# Fitting a nanobody to a BACK domain

A helical surface that mixes charged and nonpolar side chains poses a chemical problem: a binder must cover the greasy parts while finding partners for the charges it takes out of water. Here that surface belongs to a bilaterian BPM/SPOP BACK domain-containing protein, and the binder is a nanobody. All structures and binding effects below are computed and await experimental confirmation.

Target: MDLLVAADKYGLERLKAMCEKAVSSNLCEVNAAEVLVLADMHSAHQLKSLALKYICGHASAVKETAGWQNMIRRHPALALEVSTELLARATFPAPPLPVKRMTNE

Starting nanobody: EVQLLESGGGLVQPGGSLRLSCAASGRLSSLYSMAWFRQAPGKERELVSEIFRSGATYYADSVKGRFTISRDNSKNTLYLQMNSLKPEDTAVYYCNALISVRRGVEEYWGQGTLVTVSS

Modelled complex:
Amino acid sequence: MDLLVAADKYGLERLKAMCEKAVSSNLCEVNAAEVLVLADMHSAHQLKSLALKYICGHASAVKETAGWQNMIRRHPALALEVSTELLARATFPAPPLPVKRMTNE
Amino acid sequence: EVQLLESGGGLVQPGGSLRLSCAASGRLSSLYSMAWFRQAPGKERELVSEIFRSGATYYADSVKGRFTISRDNSKNTLYLQMNSLKPEDTAVYYCNALISVRRGVEEYWGQGTLVTVSS
Repeated sequence: MDLLVAADKYGLERLKAMCEKAVSSNLCEVNAAEVLVLADMHSAHQLKSLALKYICGHASAVKETAGWQNMIRRHPALALEVSTELLARATFPAPPLPVKRMTNE
Repeated sequence: EVQLLESGGGLVQPGGSLRLSCAASGRLSSLYSMAWFRQAPGKERELVSEIFRSGATYYADSVKGRFTISRDNSKNTLYLQMNSLKPEDTAVYYCNALISVRRGVEEYWGQGTLVTVSS
């Protein structure tokens, strides 16, 4: 909980909307993965979609960031979501390997 | 280059509370995030909670509402306040830190502190 939540008490919905707009307009290579994790955690679906789109459009740079490394190490289900979307959009010559995703049963 | 020193583990009855501490030292200027993990006997290590450099926090569903992560930047100390403890919380708890480097992170682990919740 940061100072934003304390200020949020007065004008909750308006302040939340301003925060989503500010975050989306400041989306960049170094923060995209962190924004994705936080958007997923708080069910901010529009922000999550925008962050995912940004990552897919800037994958080489985003993969070099600490936010990306945090996501793949600590949020593997979300990392799988991103990797699946990257493969769906990719021009790779090889298809995805879905058999390796089924680790049980 | 970064050292993490955990304390505060112990034996506690169900419903009780403990506060874990992790004192961080070394080159912390590029600290990205810190986290608590736990590993119960026979289980995989799991993320319990994390705090980003921004102050944003994450909690695993199993601990939401009972555990609180916080950081005292003046002491470079990470805390985990654990309330309403259950036998299922019995595990070795590990402090973890990610330090930003040019291409990714360096990851550091503490030694672990045992928490036992038992009548």

Numbering runs sequentially along each chain, without an antibody scheme. Each round mutates the incumbent, the best nanobody so far.

## The CDR1 and CDR2 tyrosines

Problem 1. Would Y32->K strengthen the binder's grip?

Solution. No, the predicted grip is far weaker. In CDR1, Y32 hydrogen-bonds to target E34 and lies against A66, G67 and N70. Lysine could in principle pair with the glutamate, but the variant cannot be placed reliably. A flexible, charged chain probably substitutes poorly for a flat ring.

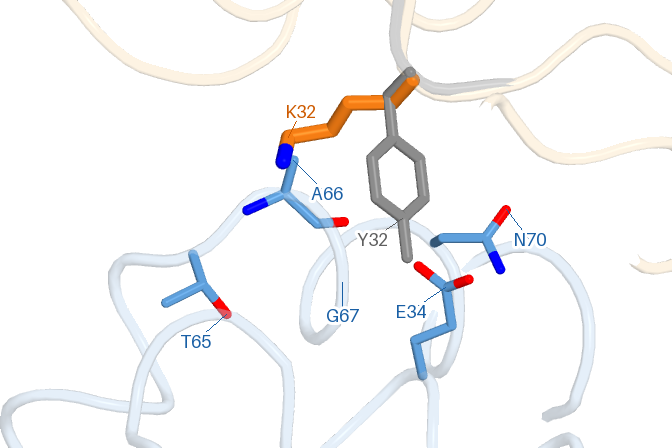
Y32->K, overlaid on the earlier pose near target E34, A66, G67 and N70, with the old side chain gray, the new one orange and target residues blue. Dashes in these pictures mark polar contacts in a single prediction; the description keeps to bonds found in a majority of the models.

Problem 2. Does Y58->R reduce the binder's hold?

Solution. Yes, the modelled hold is reduced. In CDR2, Y58 rests on target M41 and H75, whereas arginine leaves the complex uncertain. Methionine and histidine plausibly prefer an aromatic neighbor.

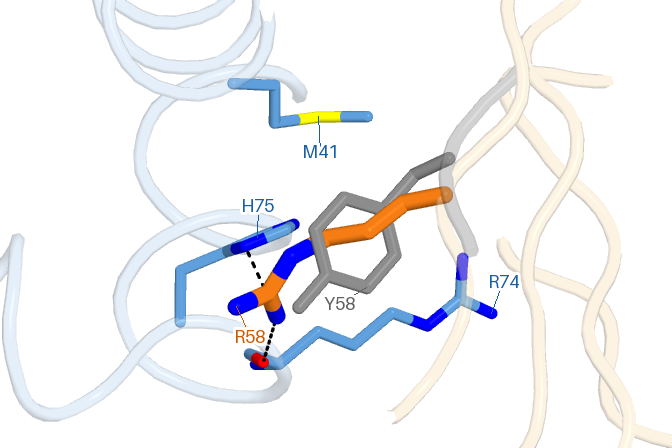
Y58->R beside target M41, R74 and H75.

## CDR3 and the target's charged residues

Problem 3. Is there any binding benefit from R103->G?

Solution. Neither benefit nor harm is predicted, and R103 stays. Both residues only graze target E64, so the side chain seems to contribute little at this stage.

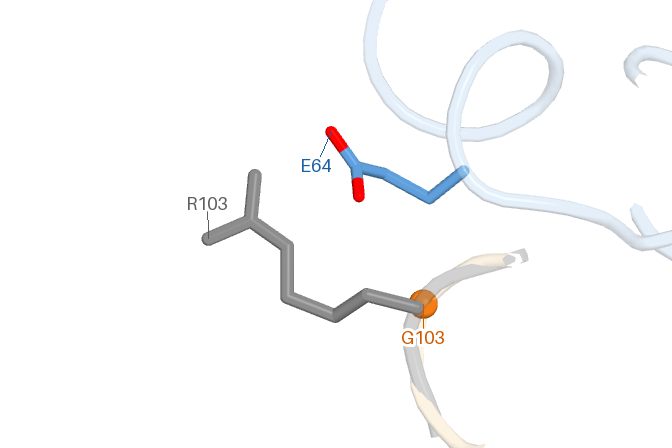
R103->G near target E64.

Problem 4. What is the net effect of R103->K + G104->I + V105->N?

Solution. A large loss in computed binding. G104 makes a backbone-to-backbone hydrogen bond with target E64, and binder V105 nestles against target A66, Q69 and R73. The variant has no dependable bound structure. Isoleucine may restrict the loop and asparagine may spoil its packing, but these effects cannot be separated.

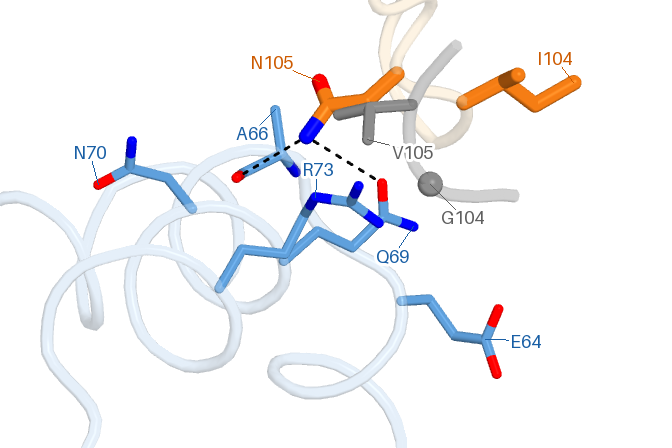
G104->I + V105->N near target E64, A66, Q69 and R73.

Problem 5. Does E50->Q + N96->K + G104->K make a better binder?

Solution. No, a far worse one is predicted, with uncertain placement. Target R74 normally takes a salt bridge from binder E50 and a hydrogen bond from binder N96. Removing the acid and adding lysine nearby may repel that arginine, though losing the loop glycine could also matter.

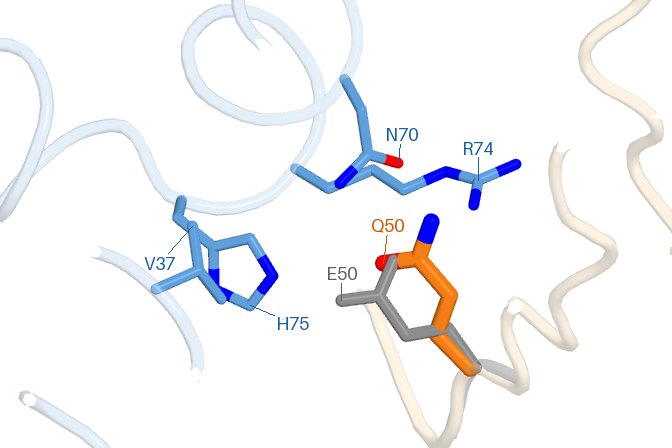
E50->Q, overlaid on the earlier pose near target N70, R74 and H75.

Problem 6. Would V105->I tighten the grip?

Solution. No, it weakens the expected grip. Isoleucine is only one carbon larger, yet the docking becomes doubtful. Valine's space against target A66, Q69 and R73 may be tight.

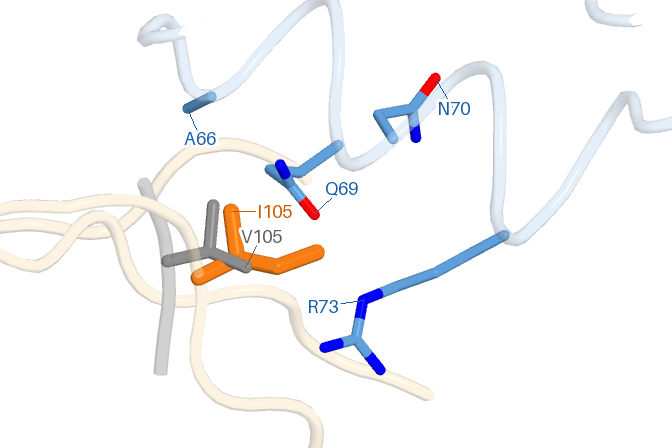
V105->I beside target A66, Q69 and R73.

## Around target E34, N70 and R74

Problem 7. Does Y32->S loosen the hold?

Solution. Yes, the predicted hold is looser and the geometry unsettled. Serine keeps a hydroxyl, but is probably too short to reach target E34 or cover A66, G67 and N70 as tyrosine does.

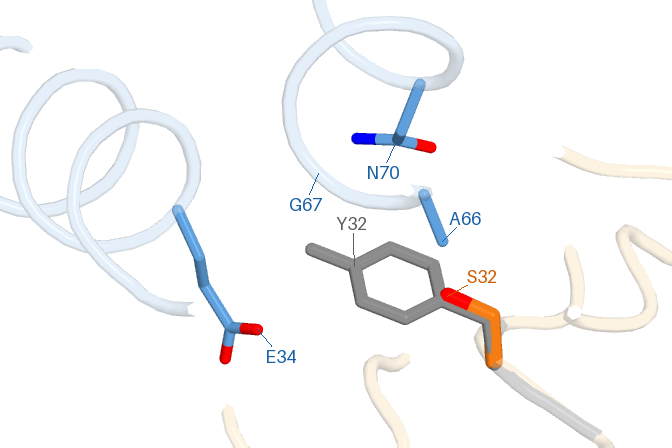
Y32->S, overlaid on the earlier pose near target E34, A66, G67 and N70.

Problem 8. Any benefit from E50->D + S54->N + E107->K?

Solution. None. The set is a large predicted liability and yields no trustworthy complex. Binder E50 and E107 form salt bridges with target R74 and R73 respectively, while binder S54 hydrogen-bonds to target E34. Shortening one acid, reversing the other's charge and enlarging the serine could each disrupt a pairing.

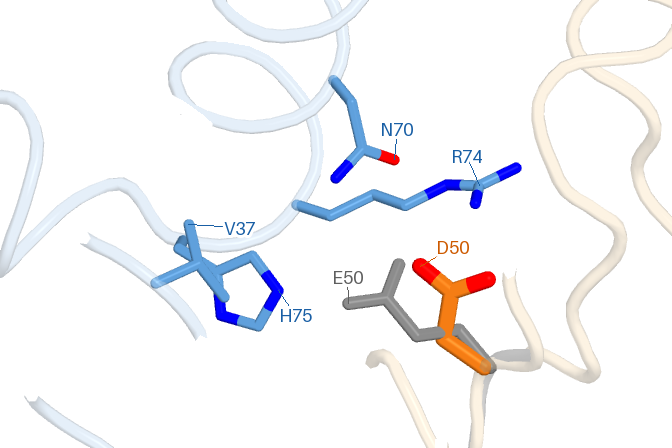
E50->D, overlaid on the earlier pose near target N70, R74 and H75.

Problem 9. What is the net effect of giving the incumbent L98->N?

Solution. A large loss in modelled binding, with no clear bound arrangement. In CDR3, L98 sits against target N70, R73 and R74. Arginines have hydrocarbon stems, which leucine probably covers better than a polar amide can.

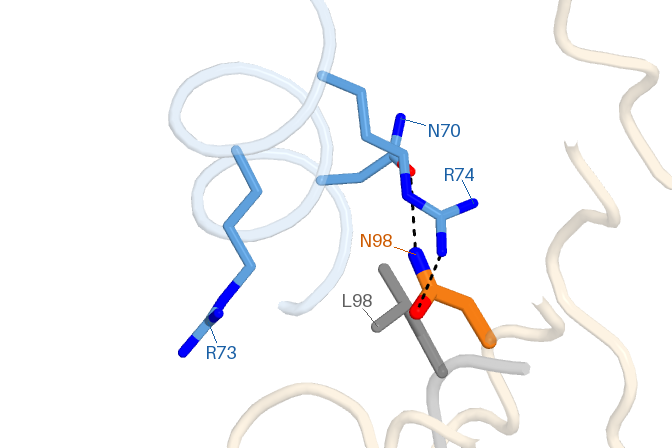
L98->N among target N70, R73 and R74.

Problem 10. Does Y32->L improve this binder?

Solution. No, it is predicted to be far worse, and its position is unresolved. Leucine's side chain cannot hydrogen-bond to target E34 or lie flat over G67. Together with lysine and serine, this suggests that the site favors tyrosine's combination of ring and far-reaching hydroxyl.

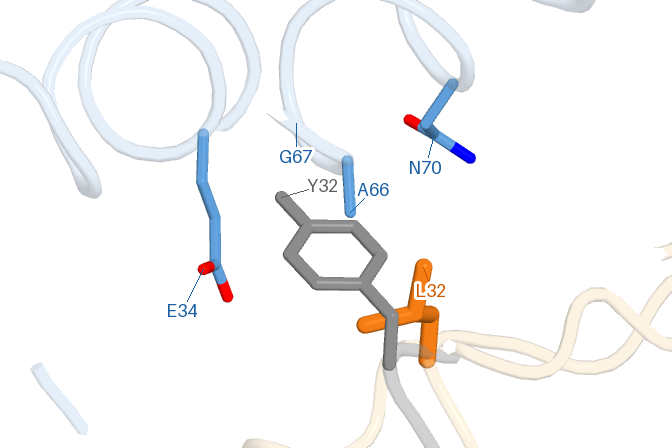
Y32->L beside target E34, A66, G67 and N70.

## Along the target's two contact helices

Problem 11. Would Y59->W strengthen the grip?

Solution. Yes, predicted binding strengthens, and this variant becomes the incumbent. Y59 in CDR2 has no lasting contact, whereas tryptophan reaches target M41 and H42. Binder Y58 also gains contact with target V37. The larger ring appears to extend the interface over a partly nonpolar patch.

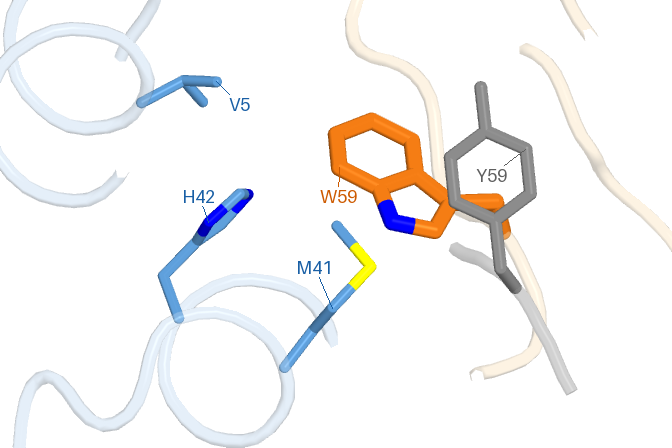
Y59->W near target V5, M41 and H42.

Problem 12. Does L98->Y reduce the hold?

Solution. Yes, the computed hold is reduced. Tyrosine still meets target N70, R73 and R74, but other contacts go: binder S33's hydrogen bond to N70, binder V105's packing against R73, and a salt bridge that the incumbent's R103 makes with target E64. The extra bulk may push neighbors out of position.

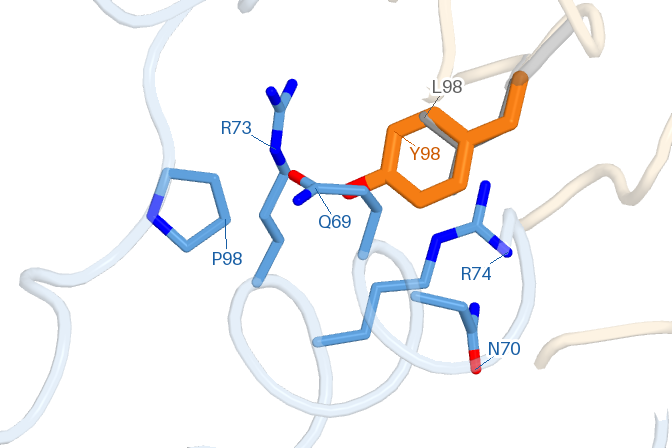
L98->Y near target N70, R73 and R74, with the old binder overlaid on the new pose.

Problem 13. Does any benefit come from F52->K + S54->R + E107->D?

Solution. None. Predicted binding falls sharply, and the fit becomes unreliable. Binder F52 leans on target E34 and L38, and binder S54 hydrogen-bonds to E34. Positive charges might suit that glutamate, but they cost a ring and add bulk, while aspartate may fall short of E107's partner, target R73. No single cause is isolated.

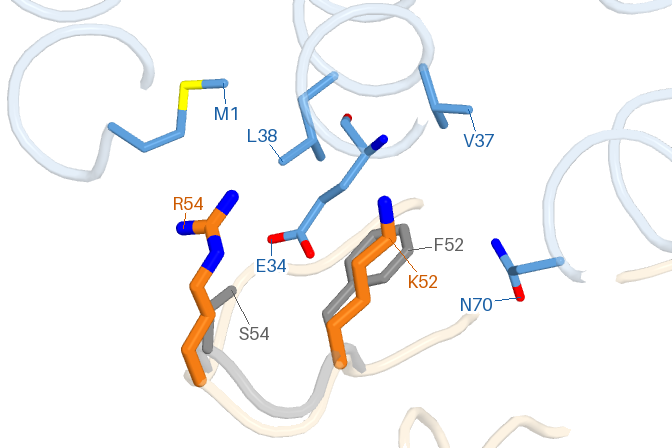
F52->K + S54->R, overlaid on the earlier pose near target E34, V37 and L38.

Problem 14. What is the net effect of S33->D?

Solution. A net loss in expected binding. S33 hydrogen-bonds to target N70 and R74. Aspartate instead forms a salt bridge with R74, and binder Y32 loses its hydrogen bond to target E34. With R74 already paired to binder E50, another acid may not repay the disturbed network.

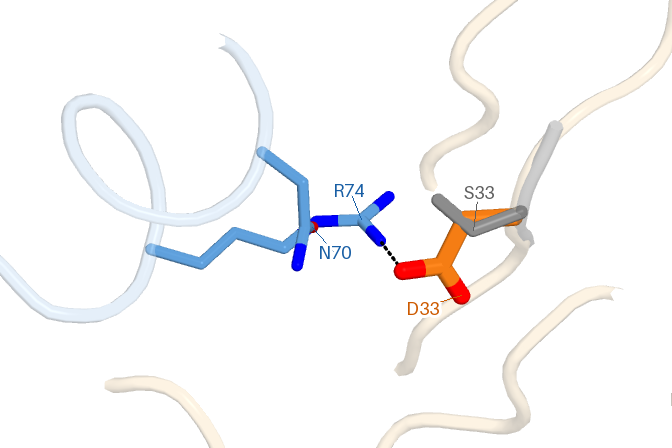
S33->D beside target N70 and R74.

## The flanks of CDR3 and the neighboring loops

Problem 15. Does A97->Q + G104->K + E107->L make a better binder?

Solution. No, the prediction is far worse, with no credible docking. In the incumbent, A97 and G104 only brush the target, while E107 pairs with target R73. Leucine cannot keep that salt bridge, although crowding or altered loop shape from the other mutations could contribute.

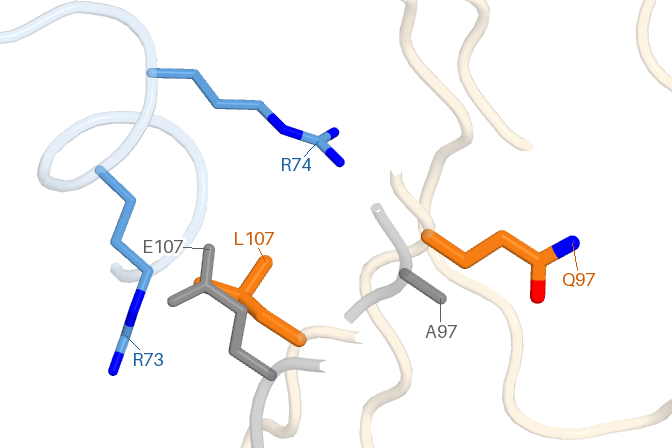
A97->Q + E107->L near target R73 and R74.

Problem 16. Would S29->F + F52->Y + S100->D strengthen the grip?

Solution. Yes, predicted binding strengthens greatly, and all three mutations join the incumbent. D100 settles against target A66, which serine merely skims. Y52 keeps phenylalanine's contact with target E34 but gives up L38, and binder position 29 has no stable contact before or after. Binder A35 now meets target R74. The nanobody may seat more snugly, but these modest changes neither fully explain the gain nor single out one mutation.

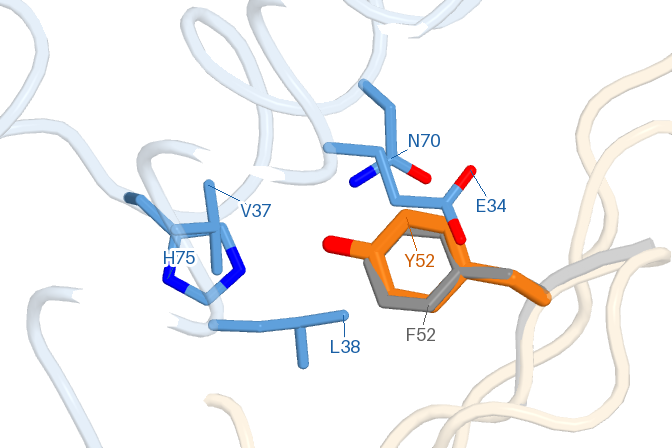
F52->Y near target E34, V37 and L38.

Problem 17. Does D100->G weaken the hold?

Solution. Yes, the modelled hold weakens. Glycine loses contact with target A66, and binder L98 and V105 both come away from target R73. A side chain here probably helps brace CDR3, although this does not show that aspartate beats the original serine.

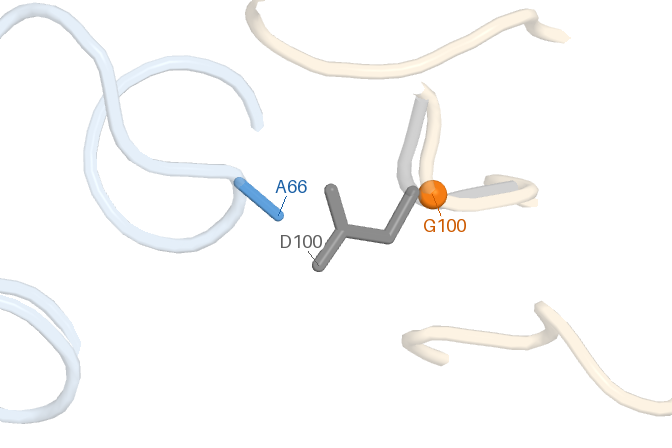
D100->G beside target A66.

Problem 18. Any benefit from E50->H + S54->R + L98->W?

Solution. None. The combination is a severe predicted liability, leaving the complex poorly defined. The incumbent's E50 pairs with target R74 and hydrogen-bonds to N70 and H75. Histidine removes its negative charge, while arginine near target E34 and tryptophan near target R73 may overfill their sites. Any of these could be responsible.

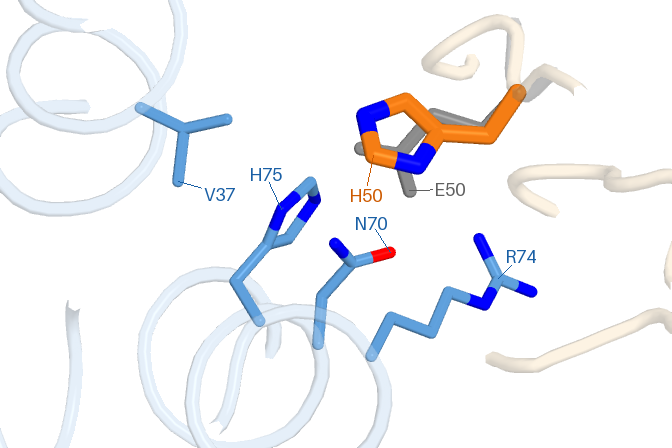
E50->H, overlaid on the earlier pose near target N70, R74 and H75.

## The whole interface

The best design carries S29->F + F52->Y + Y59->W + S100->D. It is predicted to bind far better than the start, with a confidently modelled interface.

Final nanobody: EVQLLESGGGLVQPGGSLRLSCAASGRLFSLYSMAWFRQAPGKERELVSEIYRSGATYWADSVKGRFTISRDNSKNTLYLQMNSLKPEDTAVYYCNALIDVRRGVEEYWGQGTLVTVSS

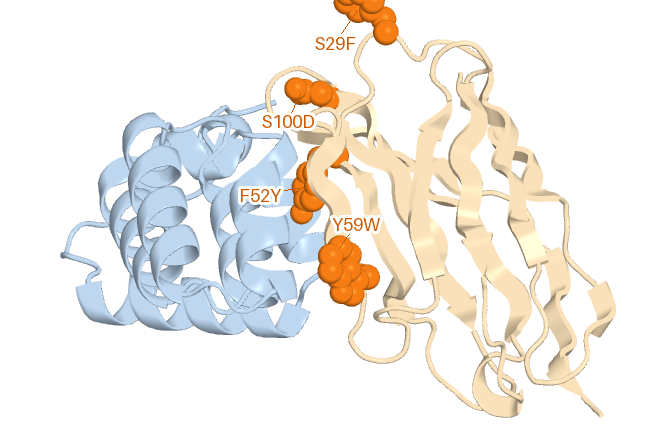
The final complex, with the target pale blue, the binder pale orange and side chains that differ from the start as orange spheres.

The predictions favor a binder that surrounds the target's arginines. Target R74 takes an acid at binder position 50, neutral hydrogen-bonding partners at 33 and 96, and nonpolar cover from A35, F37, L47 and L98. Target R73 pairs with binder E107. The acids at 50 and 107 are changed only in combinations, so their individual importance remains an inference.

Around this center, the favored binder has tyrosine at 32 and serine at 54 to meet target E34, with an aromatic ring at 52 alongside. Its Y58 and W59 cover the patch around target M41, while its V105 and D100 rest on target A66.

The predictions argue against replacing the tyrosines at 32 and 58, enlarging L98 or V105, making position 98 polar, or stripping position 100 to glycine. They also discourage adding a charge merely because an opposite one is near, when doing so sacrifices existing packing or hydrogen bonds.